# Refining a minibinder against a DUF4240 protein

The target is a DUF4240 domain-containing protein from Actinomycetes.

Target sequence: MIDDLGSPRARRRLLESIHPDSARMHHALLREVLKAEMDHRYARDDWEPAEDDDWDLFENAHLCGFLLHVIGDPADVPLLWETKHIDFDMACGFDIQFLLGAGAESTLAYLRGHGHDDIADDLSEYPELHDDLREWVAWRREYFYGSAR

Starting binder: MRKKRSYEVLRVPLSRKSLERILEEEGDELSPAEREAIEDILENPHLPQSRGFRPVKVGGRREIDIEVESEEDEQ

All structures and outcomes here are computed predictions, and none has been confirmed by experiment.

## Round 1

What happens when the binder takes K57->L and G60->F together? Its strand residue K57 forms salt bridges with target D56 and E59 and rests against Y143, while loop residue G60 grazes target W55.

The calculation strongly disfavors the pair and finds no reliable placement for the binder. Losing a positive charge beside two acids may be responsible, though the bulky phenylalanine could contribute. The starting sequence remains the working design.

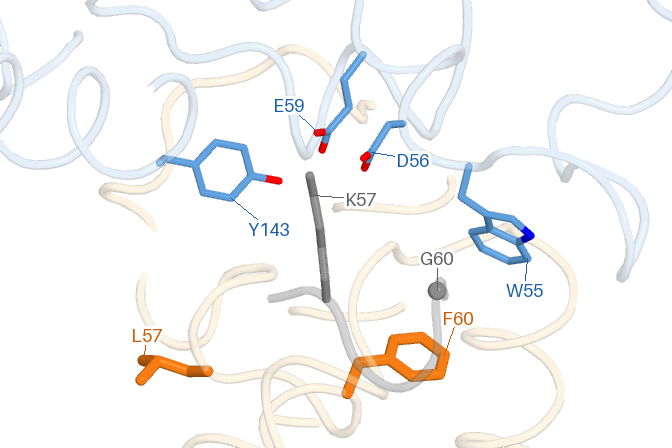
K57->L and G60->F overlaid on the earlier pose near target W55, D56, E59 and Y143, with old side chains gray, new ones orange and target residues blue. Throughout, dashed lines are the polar contacts of just the one model drawn; the discussion ignores those that don't recur across predictions.

## Round 2

Binder S50, in a loop, skims target P127 and E128, and binder F53, in a strand, skims target C92. How do S50->R and F53->P fare?

The modelled interface deteriorates. Neither new residue gains a firm contact, and binder R62 stops packing against target E59. Proline lacks a backbone NH and may disturb the strand, but its effect is not isolated.

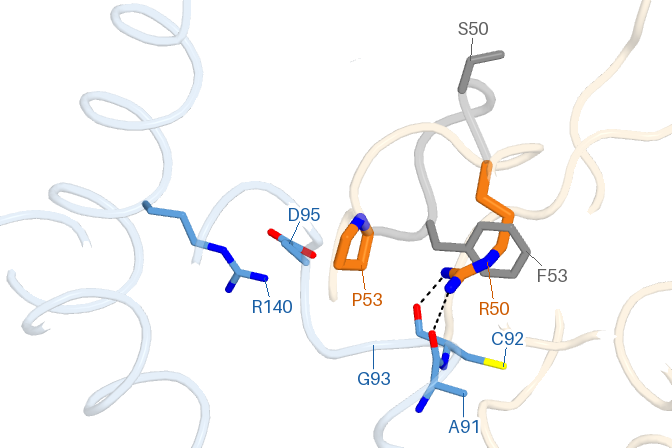
S50->R and F53->P in the new pose, near target A91, C92, G93, D95 and R140.

## Round 3

What about Q49->M with S50->E? Both binder loop residues lightly touch target P127 and E128, and Q49 also brushes target Y126.

This pair is expected to hurt, and the binder's position becomes uncertain. Glutamate might repel target E128, or the loop may miss its glutamine.

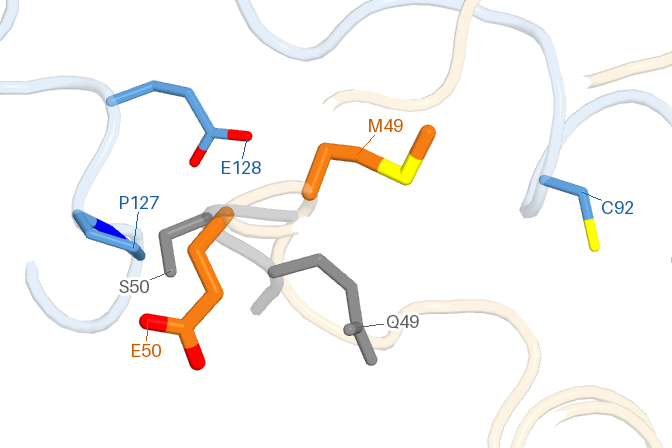
Q49->M and S50->E beside target C92, P127 and E128.

## Round 4

Suppose the lightly engaged binder Q49 changes along with R54, a strand residue lying against target W139. What follows from Q49->V and R54->Q?

By the model, this variant is much less likely to bind. No dependable arrangement emerges, so the contacts cannot tell us which substitution matters more.

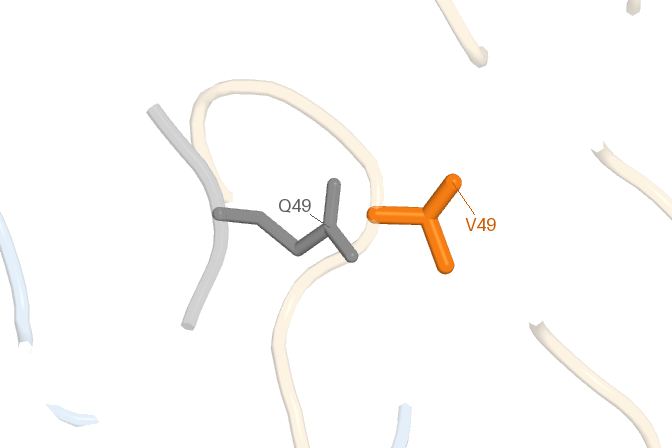
Q49->V overlaid on the earlier pose, with no target residue close enough to draw.

## Round 5

What does Q49->Y do alone, given that the binder's glutamine only grazes target Y126, P127 and E128?

It is disfavored by the calculation, leaving the complex poorly defined. Such faint contacts do not explain the loss, though the loop may prefer a flexible amide to a large ring.

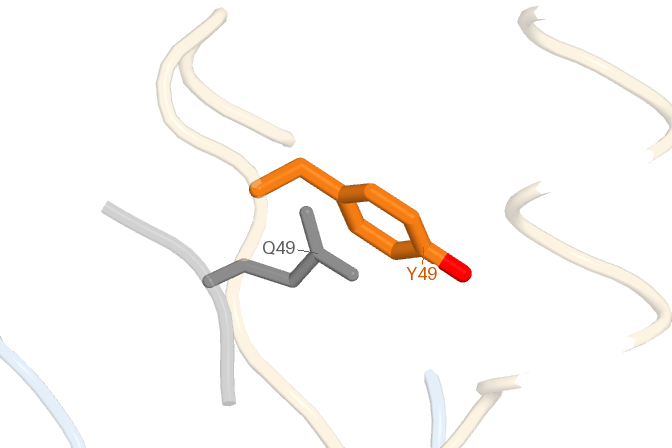
Q49->Y, with no target residue within drawing distance.

## Round 6

Binder I41, in the second helix, leans on target F88, and binder R54 on target W139. Where do the smaller side chains of I41->V and R54->S leave us?

The prediction is essentially unchanged, and neither is adopted. Valine still reaches F88, but serine has no lasting partner. Binder P55 also loses target W139, and binder K57 its bridge to target E59. R54 seems dispensable here, unless valine compensates.

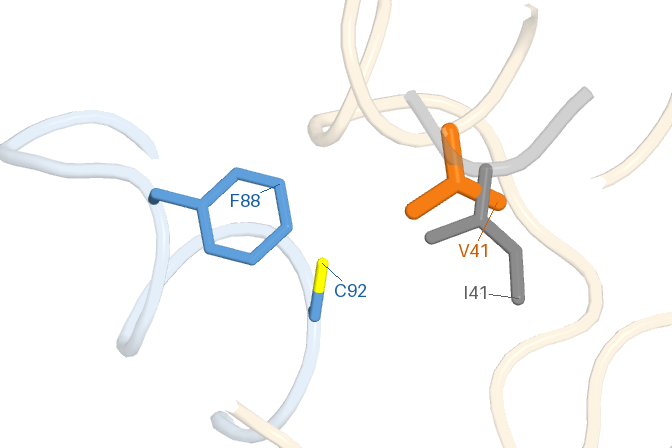
I41->V next to target F88 and C92.

## Round 7

In the binder's second strand, P55 sits against target W139. What would you expect of P55->E?

The substitution is predicted to hurt, and the binder cannot be placed reliably. A rigid, nonpolar ring probably suits the tryptophan better than a flexible acid does.

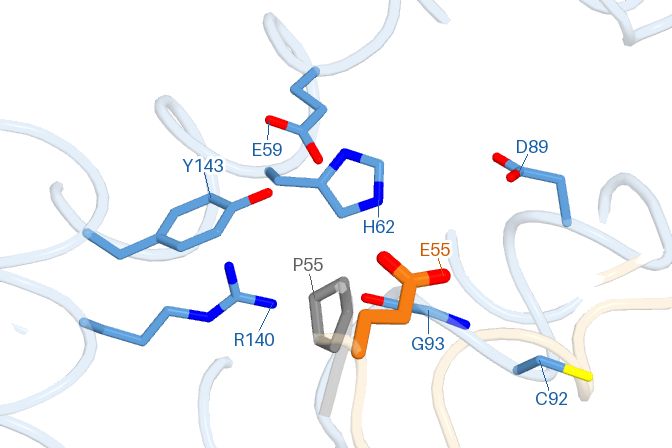
P55->E overlaid on the earlier pose, among target residues including E59, D89, R140 and Y143.

## Round 8

How does the binder's first helix respond to R16->H, where arginine lies against target F88?

Binding becomes less likely, by the model, with no clear docking arrangement. Histidine is shorter and mostly neutral, so it may not reproduce arginine's fit against the aromatic ring.

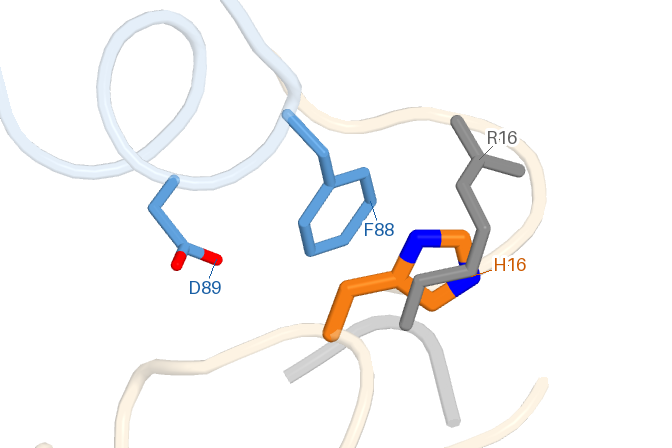
R16->H beside target F88 and D89.

## Round 9

Binder loop residue S15 brushes target E48 and F88. In the binder's third strand, R62 forms salt bridges with target E59 and D89 but sits near the like-charged target R41. What do S15->T and R62->T bring?

The modelled interface improves greatly, and both enter the working design. Binder T15 nestles against target E48 and D89, while binder T62 hydrogen-bonds to target E59 and Y143. The binder also gains hydrogen bonds from R16 to target D89, through backbone, and from H46 to target K84. Closer packing and relief of repulsion are both plausible causes, and we cannot separate them.

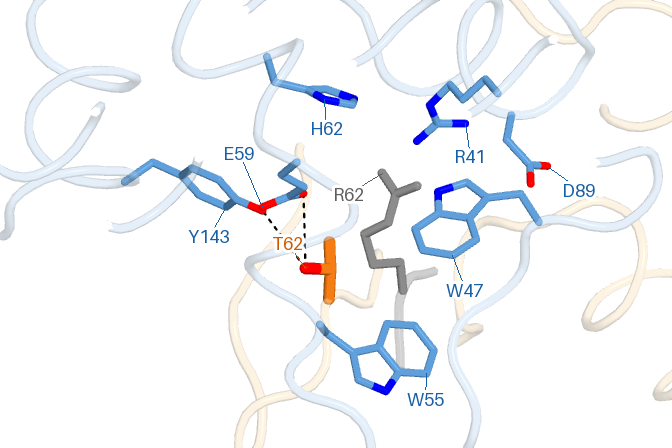
R62->T among target residues including R41, E59, D89 and Y143.

## Round 10

In this working design, loop residue P48 only just reaches target C92. What comes of P48->Y?

The calculation disfavors it heavily. Tyrosine does press against C92, and its loop neighbors gain hydrogen bonds, but binder H46 loses target K84, I96 and E128. The rearrangement apparently costs more than the new contacts repay.

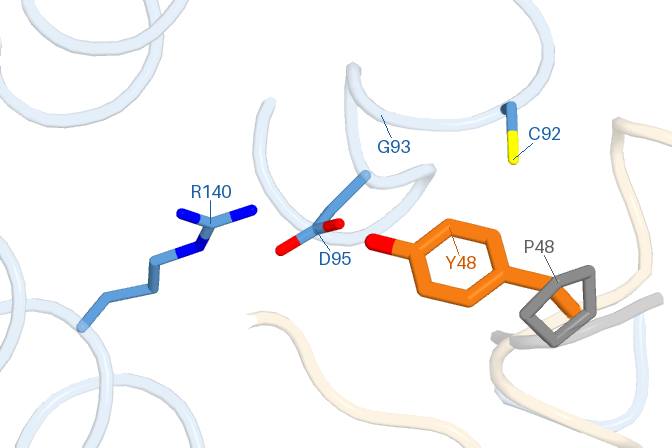
P48->Y near target C92, G93, D95 and R140.

## Round 11

Binder P55 now lies against both W139 and Y143 of the target. How does the uncharged replacement P55->T compare?

The modelled interface deteriorates sharply, and no trustworthy placement remains. Since glutamate was also disfavored, proline's shape and backbone restraint probably matter beyond any question of charge.

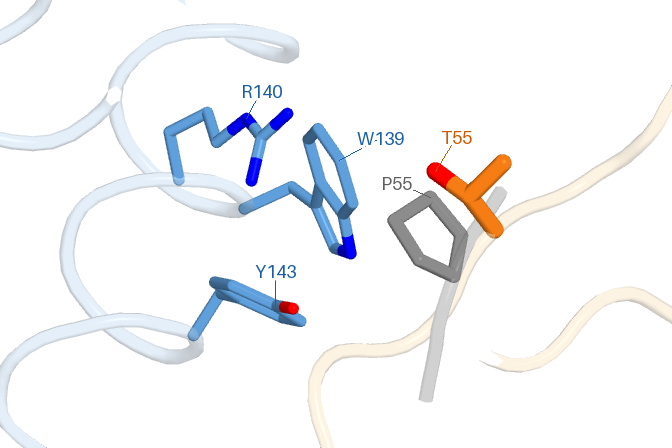
P55->T overlaid on the earlier pose, beside target W139, R140 and Y143.

## Round 12

Binder Q49 now hydrogen-bonds to the target backbone at A91, C92, F94 and I96. What is the effect of Q49->H?

It is expected to hurt considerably. Histidine finds no stable partner, and the binder shifts, separating its T15 and K17 from target E48. The ring likely cannot match the amide's reach and bonding geometry.

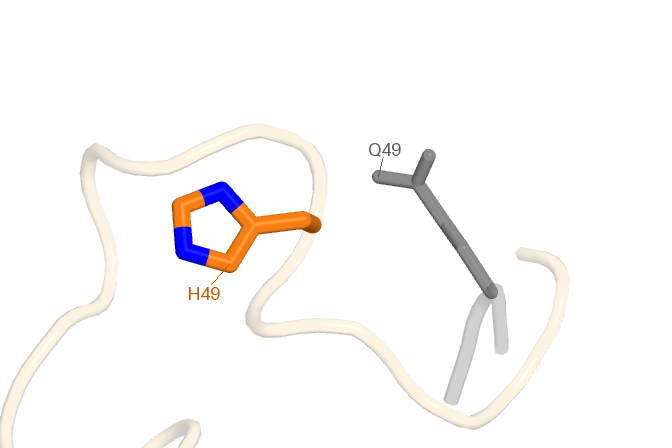
Q49->H in the new pose, with no target residue near enough to show.

## Round 13

R61, in the binder's third strand, rests on target W55. What does the model make of R61->L?

It finds binding far less likely and cannot settle the binder's position. Leucine is nonpolar, but arginine's length and charge may better suit a tryptophan with acidic neighbors.

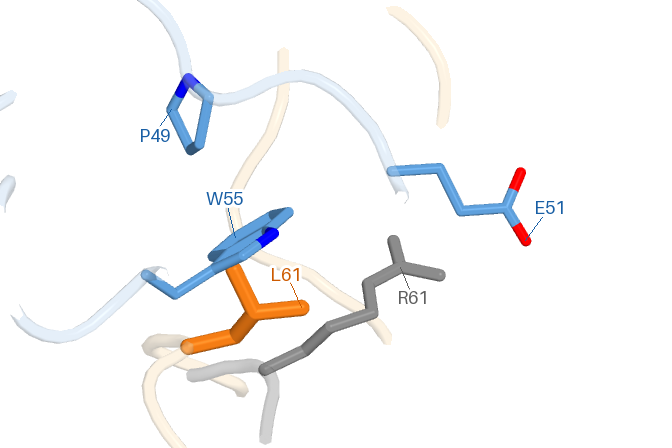
R61->L overlaid on the earlier pose, near target P49, E51 and W55.

## Round 14

K17, in the binder's first helix, touches target E48 and forms a salt bridge with target D46. What happens with K17->R?

The calculation shows no real preference, so lysine stays. Arginine keeps E48 but loses D46. Retaining a positive charge near these acids may be enough.

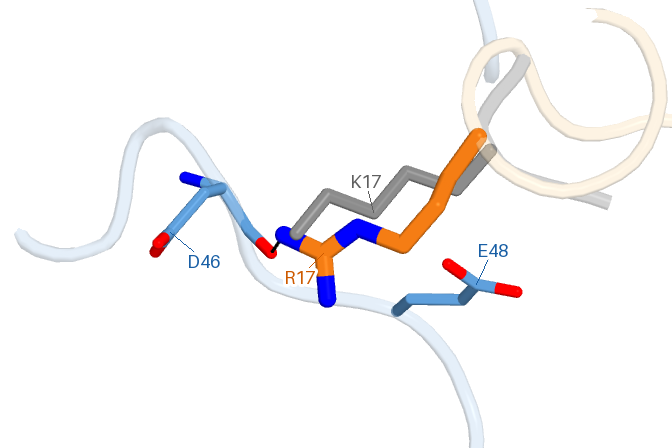
K17->R beside target D46 and E48.

## Round 15

Binder helix residue L19 contacts target F88, while binder K57 pairs with target D56 and leans on Y143. How do L19->D and K57->E play out?

Together they are strongly disfavored, and the predicted complex is uncertain. Aspartate is a poor partner for phenylalanine, and glutamate could repel D56, so either might be responsible.

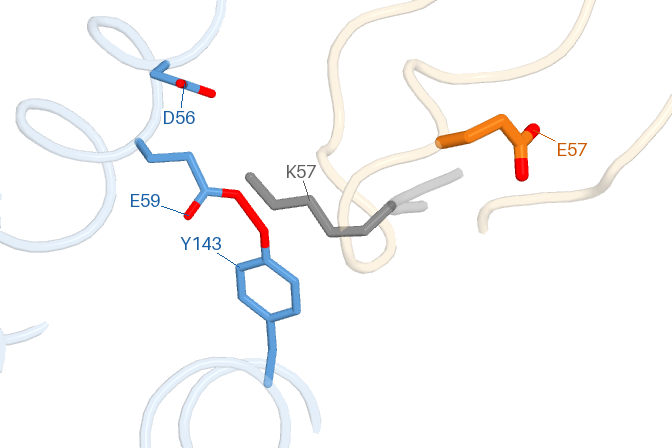
K57->E near target D56, E59 and Y143.

## Round 16

Binder loop residue V12 has no persistent contact with the target. What might V12->P do?

The calculation favors it, and it joins T15 and T62 in the working design. Proline settles against target W55 and F58 as the binder shifts. Binder R11 gains a salt bridge to target D56 and binder L14 reaches target G93, although binder L19 leaves target F88. Proline may hold the loop in a shape that fits the aromatic pair.

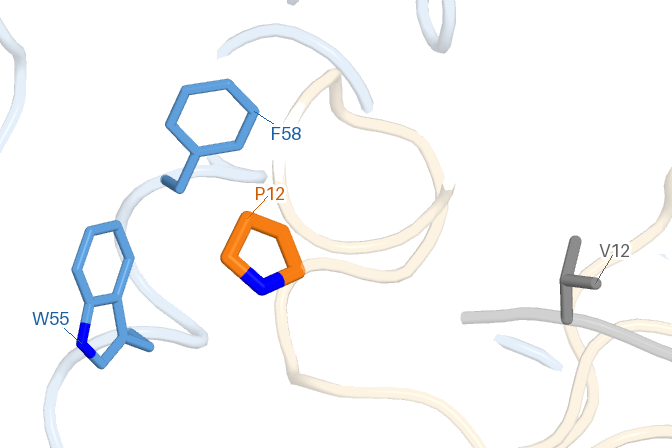
V12->P in the new pose, with target W55 and F58.

## Round 17

With binder P12 against target W55 and F58, what does another nonpolar residue do, as in P12->I?

The modelled interface deteriorates, so proline stays. Isoleucine makes no lasting contact, and the binder moves, breaking the bridge from its R11 to target D56. Valine did not engage either, suggesting that ring geometry matters more than hydrophobicity alone.

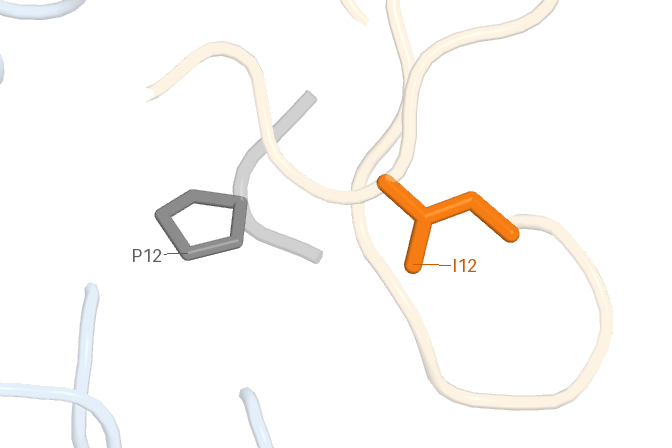
P12->I in the new pose, with no target residue close enough to appear.

## Round 18

Binder loop residue L14 covers target C92 and G93, while binder S50 skims target P127 and E128. Where do L14->N and S50->Q lead?

The pair is expected to hurt badly. Asparagine merely grazes target D89, and glutamine target E128. The binder shifts so that its P13 replaces P12 against target W55 and F58. Losing leucine's nonpolar contact is a plausible cause, though it was not changed alone.

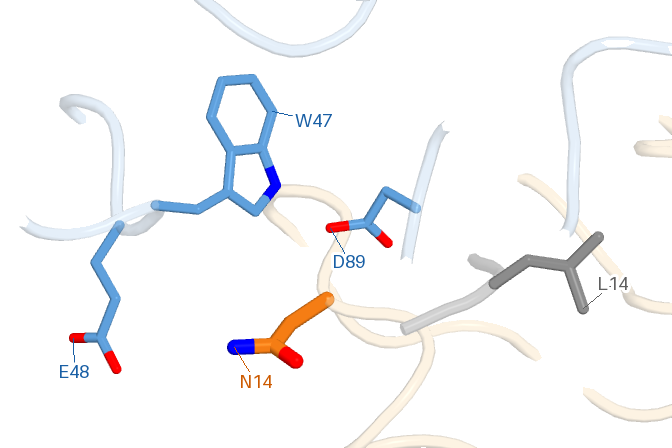
L14->N in the new pose, near target W47, E48 and D89.

## What this target wants

The best design carries V12->P, S15->T and R62->T. The calculation favors it strongly over the start and places it with confidence.

Final binder: MRKKRSYEVLRPPLTRKSLERILEEEGDELSPAEREAIEDILENPHLPQSRGFRPVKVGGRTEIDIEVESEEDEQ

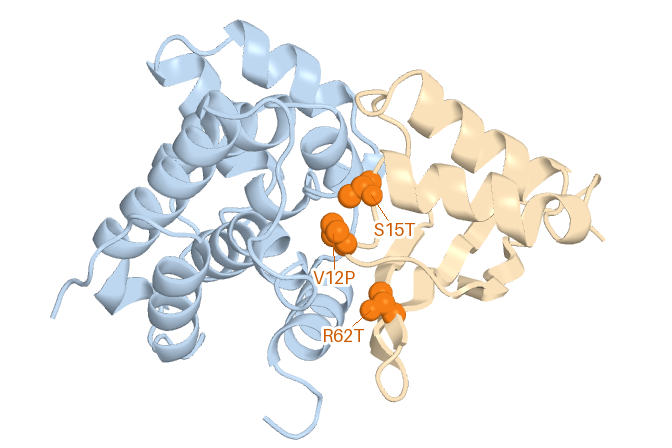
The whole final complex, with the target pale blue, the binder pale orange and side chains that differ from the start as orange spheres.

The predictions favor binder prolines against the target's aromatic pairs: P12 on W55 and F58, and P55 on W139 and Y143. Target F88 is met by binder R16, L42 and P45, and target C92 and G93 by the nonpolar binder L14. Binder H46 and P48 extend the interface to target Y126.

Around these patches, the modelled binder uses long, positive side chains: R11 pairs with target D56, and K57 lies along target Y143. Binder R54 pairs with target E135, although it seemed replaceable earlier. Small, neutral threonines at binder positions 15 and 62 are favored as a pair. The predictions also favor keeping binder Q49 and R61, though these, like T62, make no steady contact in the final complex.

By the model, a binder should avoid replacing its prolines at 12, 48 and 55, or exchanging R16 for histidine. Acids at binder positions 19, 50 and 57 and asparagine at 14 also look unfavorable, with the caution that each was tried only alongside another substitution.